# A minibinder against the ribonuclease P protein of Flexibacter flexilis

The target is the ribonuclease P protein component from Flexibacter flexilis.

Target sequence: MDKNKASLSFGFGKNERLCSRKSIDELFRQHDASASAYPLRILAKYQPQGEAKGDDLQILISVPRRNFKRAVVRNLLKRRIREAYRLQKHLVNWPPIYPEKQLHIAFIYTAKEILPFQIIEKKLIWAVEKLKTALAQTPNT

Starting binder sequence: ESMAERDGKELEALAPQYKAPEKKKEYLDYVKTLRARMEAGAGKDEDFLLYLDYMIDQLEEEIAAQ

Modelled complex:
């Protein structure tokens, strides 16, 4: 017997959400590739899947509290970044990911102003294209 | 050895201590102090500052959830 609500909540967040503290630390400190397109900085790293299973592509979205004091604003910006990513993940030809590996990506909002979805989407597309180019040089191919 | 690399080693050495609930606020204060020092210093590492921002945010969320 499965609980649909619990499965949907865990499945979507758990399947795509980067949660491992160790993996997040390594992503920030020793990323394999990065790209910037204001208001976004994007970091990426190929890492072992580890014990927790999930999708081959896992993401983290960061909107720093130091730049936006109100949670409603941070959640708005996170939603805009997530929606822009969801539109792009179906169109992006990521480099092949071998078994037991995952691609981890952090999307970081670095601006101190609230930018509209159309700007965020455009810049995410550009940054992702630069990131893909950098990642294509990884021996994973 | 760069200052960011040295600070990263220190942060890693202290990381196990912040798992305990009563230690999280203490670790948060340390990470905030480290960020202020790194931001003020010559040759600052912008990606390391973003890492510290993320850590501060996670610690604050965890403390608020207690």
């Amino acid at each position: 017997m499965d609980k649909n609500k619990a499965s949907l909540s865990f499945g979507f967040g758990k399947n795509e959400r980067l949660c491992s503290r160790k993996s997040i630390d390594e992503l920030f400190r020793q990323h394999d590739a990065s790209a910037s397109a204001y208001p976004l900085r994007i970091l990426a790293k190929y890492q072992p899947q580890g014990e927790a299973k999930g999708d081959d592509l896992q993401i983290l979205i960061s909107v720093p509290r130091r730049n936006f004091k109100r949670a409603v604003v941070r959640n708005l910006l996170k939603r805009r970044i997530r929606e822009a990513y969801r539109l792009q993940k179906h169109l992006v030809n990521w480099p092949p990911i071998y078994p037991e590996k995952q691609l981890h990506i952090a999307f970081i909002y670095t601006a101190k102003e609230i930018l509209p979805f159309q700007i965020i989407e455009k810049k995410l597309i550009w940054a992702v294209e630069k990131l893909k180019t950098a990642l294509a040089q990884t021996p994973n191919t | 050895e760069s200052m960011a690399e040295r600070d990263g080693k220190e942060l890693e050495a202290l990381a196990p201590q912040y798992k305990a609930p009563e230690k999280k606020k203490e670790y948060l204060d340390y990470v905030k102090t480290l960020r202020a020092r790194m931001e003020a210093g010559a040759g600052k590492d912008e990606d390391f500052l973003l890492y510290l921002d993320y850590m501060i945010d996670q610690l604050e969320e965890e403390i608020a959830a207690q």

All structures and binding effects described here are computed predictions, not measurements.

## Around the target's D25, F28 and R29

The first design, E12D, is predicted to be beneficial. In the binder's first helix, E12 forms a salt bridge with target R29 but lies near the like-charged target E26. The shorter aspartate keeps the bridge, with target D25 now its acidic neighbour. Target R29 also gains a hydrogen bond from the binder's G8 backbone and packing from binder F48, so the benefit may come from a snugger fit around this arginine. E12D enters the parent sequence, on which the next edits are made.

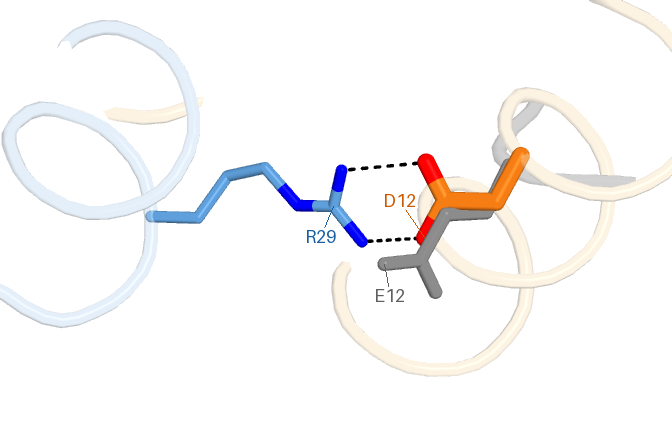
E12D beside target R29, with the old side chain gray, the new one orange and target residues blue. Throughout, dashed lines are the polar contacts of just the one model drawn; only those that persist from model to model count as bonds in the text.

With D7L/Y51L, predicted affinity increases. Binder position 7 has no steady target contact before or after. In helix 3, L51 gives up the tyrosine's hydrogen bond to target D25 but still rests against D25, F28 and R29. Target F28 now meets binder L50 instead of Y54. A smaller hydrophobic side chain may let this patch settle better, though the two edits are not separated. Both are carried forward.

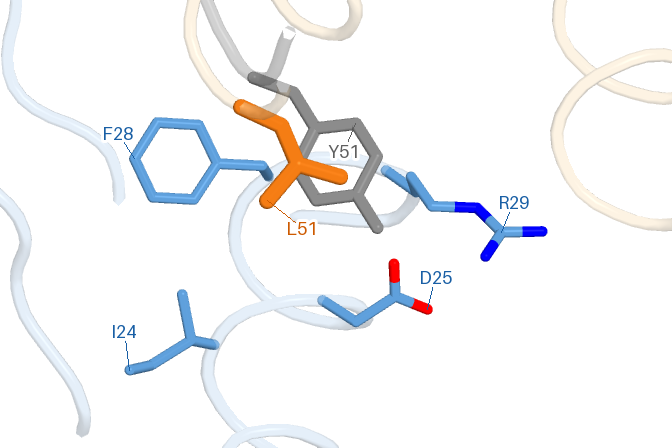
Y51L among target I24, D25, F28 and R29.

## Along the binder's second and third helices

R37Y/Q58Y is predicted to be strongly deleterious. Neither position, in helices 2 and 3 respectively, engages the target steadily with either side chain. Yet the binder shifts, losing the salt bridge from its D12 to target R29 and the hydrogen bond from its D47 to target H31. The effect appears indirect, and the parent sequence stands.

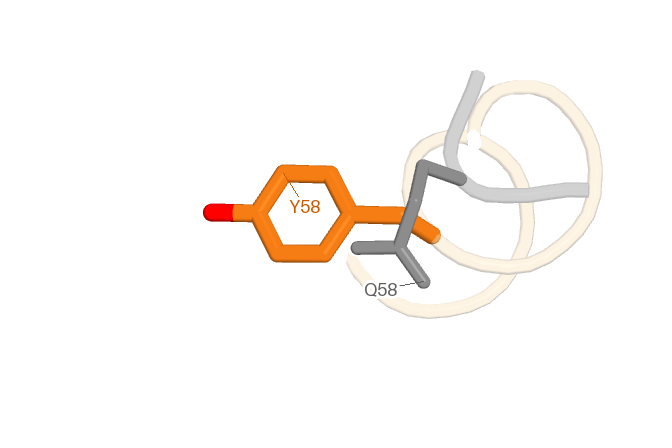
Q58Y, with no target residue near enough to draw.

The modelled interaction gets much weaker with L50N/Q58Y. Binder L50 lies against target F28 and I108, whereas asparagine keeps F28, loses I108 and hydrogen-bonds to target R66. The binder moves, and its Y58 meets target R17 and C19. A polar amide probably suits the hydrophobic patch poorly, but either edit could be responsible, and neither is kept.

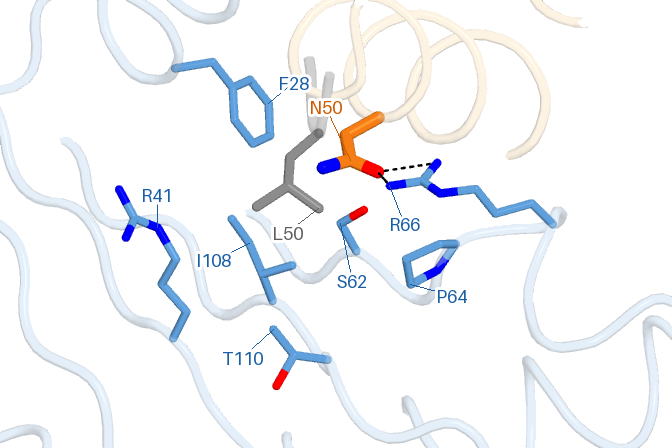
L50N with target F28, R66, I108 and their neighbours.

Pairing D57E/Q58Y is predicted to be very harmful. Binder D57 nestles against target P64 and R65 and hydrogen-bonds to the R65 backbone. Glutamate instead forms salt bridges with target R74 and K78, while Y58 only grazes target R17 in a displaced binding mode. The new charge pairs evidently do not compensate, and the design is dropped.

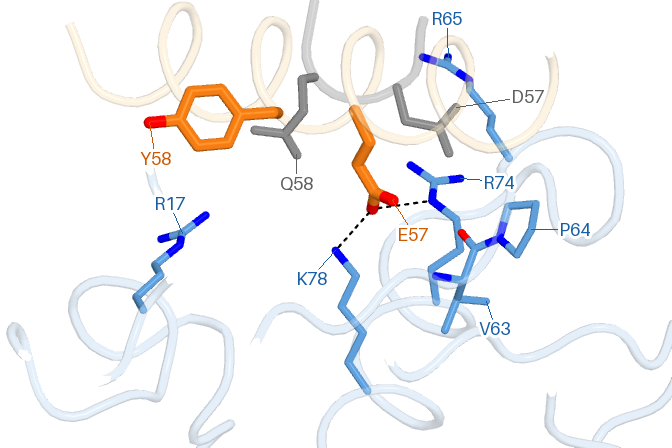
D57E/Q58Y with target R17, P64, R65, R74 and K78.

For A13E/D57E, predicted affinity decreases. Position 13 in the binder's first helix makes no lasting contact in either form. E57 again trades target P64 and R65 for R74 and K78, and binder D47 loses its hydrogen bond to target H31. The contacts point toward position 57 without isolating it, and the parent sequence is unchanged.

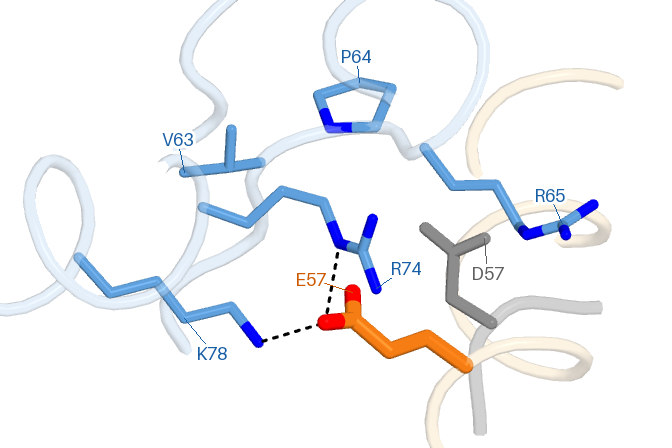
D57E near target P64, R65, R74 and K78.

D47N/D53Q makes the modelled interaction far weaker. Both edits remove a negative charge from helix 3. N47 still hydrogen-bonds to target H31, but the salt bridge to target R41 becomes a hydrogen bond. Q53 lies against target P64 and R66 without the aspartate's salt bridge to R66. Neutral amides seem poor substitutes for carboxylates on this basic surface, although each edit's share is unknown. Both aspartates stay.

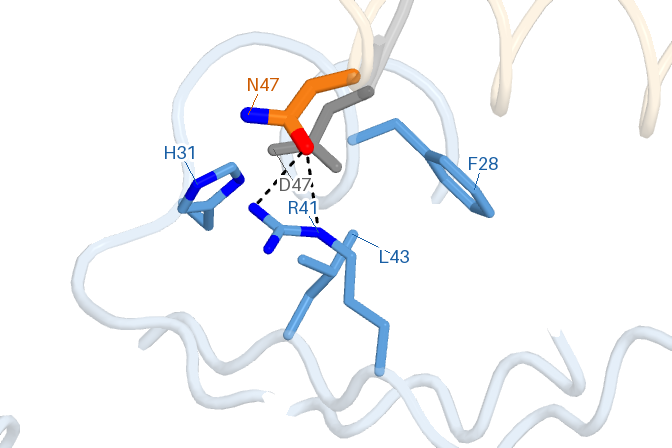
D47N with target F28, H31, R41 and L43.

On its own, Q58Y is predicted to be strongly deleterious. Neither side chain holds a steady target contact, but the binder shifts, as in every design containing this edit. Its R35 leaves target R66, and its D47 loses the hydrogen bond to target H31. Q58Y could therefore account for much of the loss in the earlier pairs, though local contacts do not explain why. Glutamine is retained.

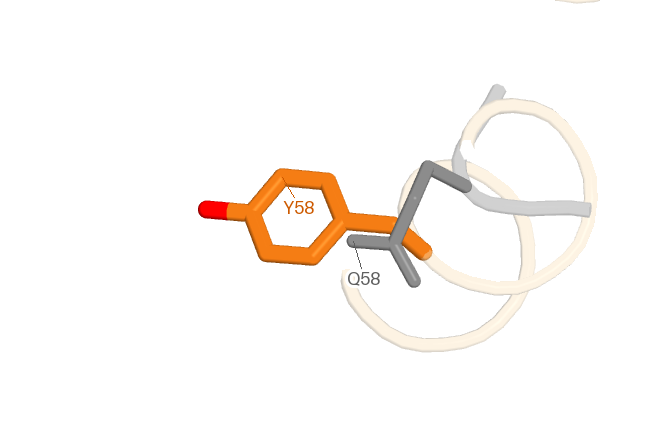
Q58Y, with no target residue within drawing range.

The single edit L50N is predicted to be harmful, though less so than alongside Q58Y. Asparagine again exchanges contact with target I108 for a hydrogen bond to target R66. Further along the helix, binder D57 loses its hold on target P64 and the R65 backbone. Leucine's hydrophobic contact probably helps seat the whole helix, and it remains in the parent sequence.

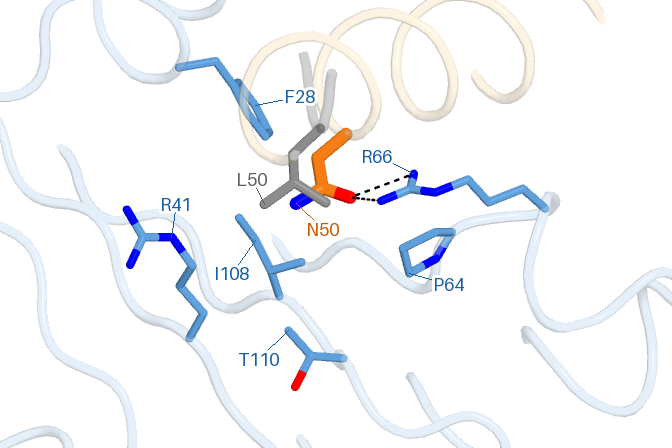
L50N surrounded by target F28, R41, P64, R66, I108 and T110.

Predicted affinity decreases sharply with R37Y alone. This helix 2 position has no persistent target contact as arginine or tyrosine. Elsewhere, binder D53 gains contact with target P64 and binder M55 with target R21, which does not explain the loss. An effect on the binder's own fold is possible but unproven. The edit is discarded.

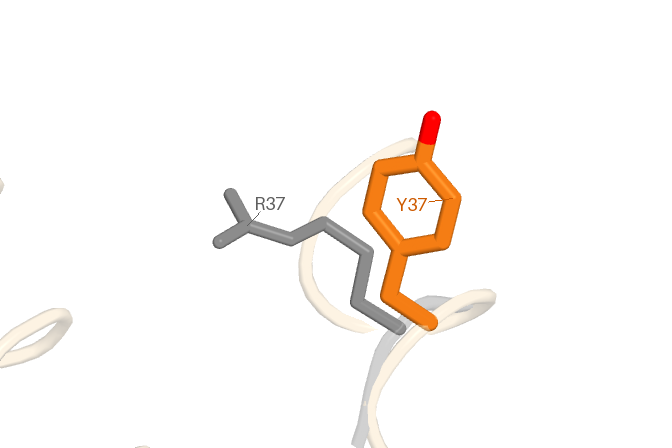
R37Y, with no target residue close enough to show.

D57E by itself weakens the modelled interaction. Once more, the longer side chain reaches target R74 and K78 and gives up the contacts with P64 and R65, including the backbone hydrogen bond. Since the charge is unchanged, reach probably matters: aspartate seems to fit against the target backbone in a way that is worth more than the alternative salt bridges. D57 stays.

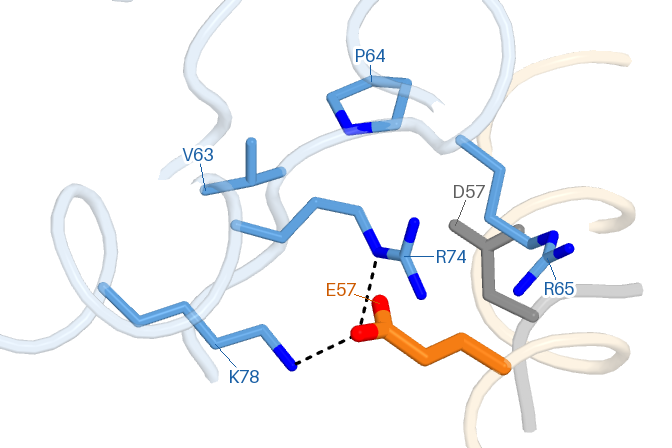
D57E with target V63, P64, R65, R74 and K78.

## The target surface from D25 to H31

D47Y/L51R is predicted to be highly deleterious. Y47 lies against target H31 and L43, but lacks the aspartate's hydrogen bond to H31 and salt bridge to R41. R51 pairs with target D25 and keeps F28, while target R29 loses contact with binder positions 48 and 51. The binder also shifts. Removing an acid and adding a base among target arginines is plausibly unfavorable, and neither edit is adopted.

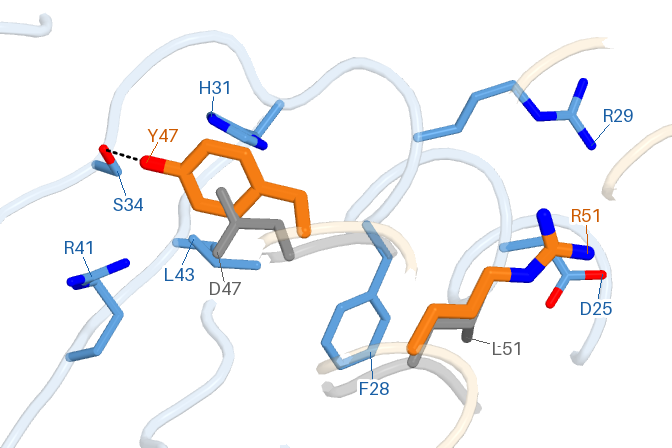
D47Y/L51R with target D25, F28, R29, H31, R41 and L43.

The helix 1 edit K9R is predicted to be neutral. Lysine and arginine both merely brush target R29, so an exchange that preserves charge probably has little to act on. The parent sequence keeps K9.

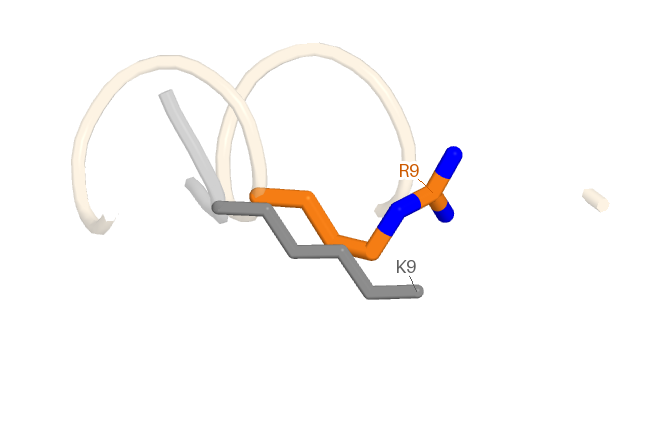
K9R, with no target residue near enough to include.

With L51R/E60A, the modelled interaction gets weaker. Here R51 touches target F28 and R29 but loses D25, placing a positive charge beside a target arginine. Toward the end of helix 3, A60 scarcely reaches target R65, which the glutamate held through packing and a salt bridge. Either change could contribute, and both are left behind.

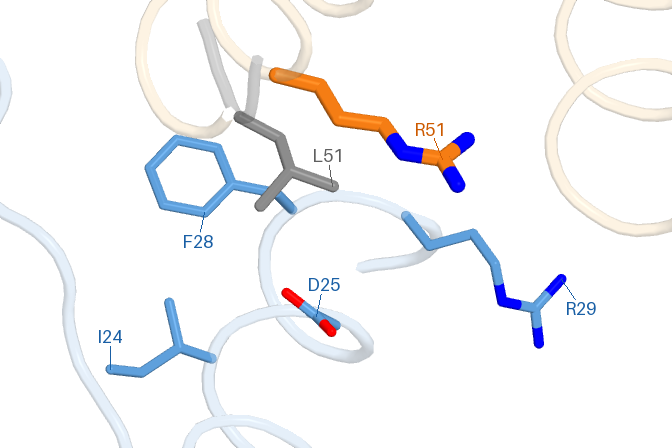
L51R beside target I24, D25, F28 and R29.

L11F is predicted to be harmless, with no clear gain. Leucine at this helix 1 position has no steady target contact, and the larger ring only skims target D25 and R29, apparently too lightly to matter. L11 is retained.

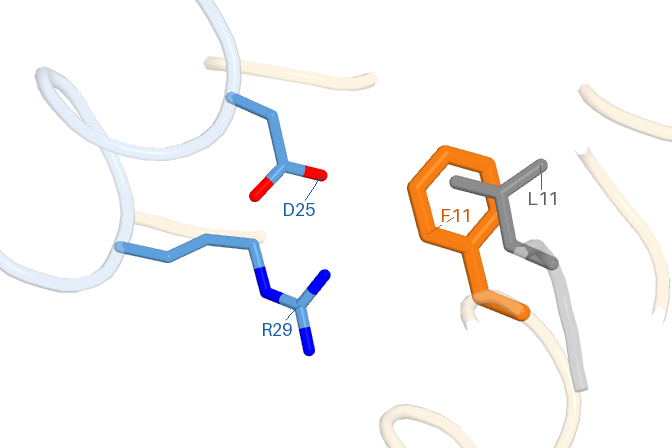
L11F near target D25 and R29.

G8Y/L51I brings a large decrease in predicted affinity. In helix 1, G8 hardly touches target R29, whereas tyrosine lies against target D25 and R29 and hydrogen-bonds to D25. I51 keeps only target F28, losing those same two residues. The new ring may crowd this patch, or the β-branched isoleucine may fit it less well than leucine. Neither edit goes forward.

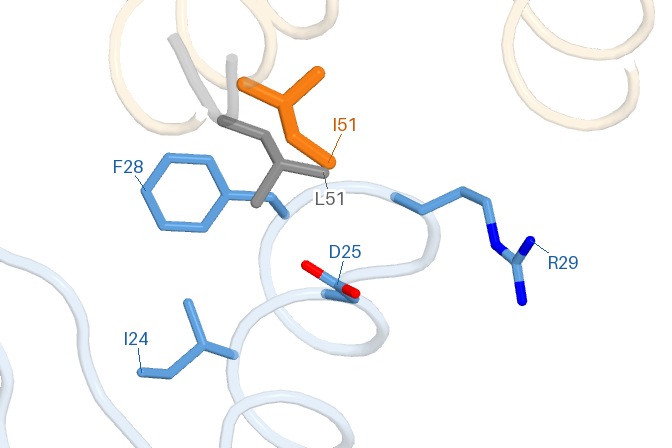
L51I with target I24, D25, F28 and R29.

D12E/L51Y, which restores two starting residues, is predicted to be deleterious. E12 keeps the salt bridge to target R29, and Y51 regains its hydrogen bond to target D25. Binder L50 moves from target F28 back to R41, while binder Y54 returns to F28. Because L7 is still present, the result supports D12 and L51 as a pair and suggests that fit matters more here than the extra hydrogen bond. The parent sequence is kept.

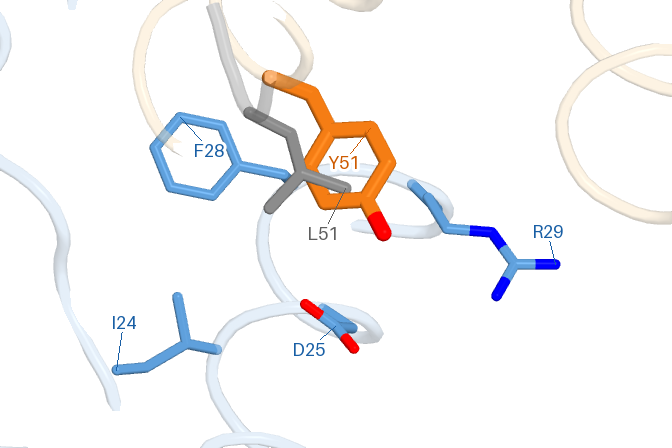
L51Y facing target I24, D25, F28 and R29.

## The interface as a whole

The best design carries D7L/E12D/Y51L. Its predicted binding is far better than that of the starting design, and its interface is modelled with confidence.

Final binder sequence: ESMAERLGKELDALAPQYKAPEKKKEYLDYVKTLRARMEAGAGKDEDFLLLLDYMIDQLEEEIAAQ

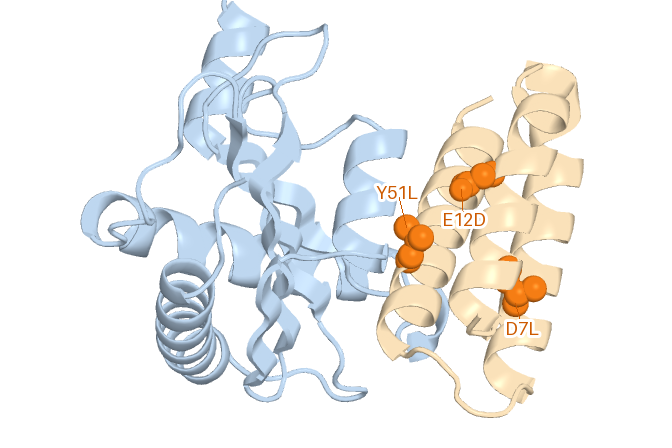
The final complex, with the target pale blue, the binder pale orange and the side chains changed by D7L/E12D/Y51L as orange spheres.

The predictions favor an interface carried by binder helix 3, with a hydrophobic centre. L50 spans target F28 and I108, L51 covers target D25, F28 and R29, Y54 meets target I24 and L60, and F48 rests on target R29. Leucine is preferred to asparagine at 50. It also appears to suit 51, although every alternative there comes with a second edit.

Around that centre, the predictions favor acidic side chains facing the target's arginines: binder D12 with R29, D47 with R41 and H31, D53 with R66, and E60 with R65. The evidence for the last three comes from paired edits. Length matters as well as charge, with aspartate preferred to glutamate at binder position 12 and at 57, where it meets the target's R65 backbone.

The models argue against neutralizing these acids or making the hydrophobic centre more polar, even when a new hydrogen bond or salt bridge appears. They also strongly disfavor tyrosine at binder positions 37 and 58, so a residue without steady target contacts is not necessarily free to change.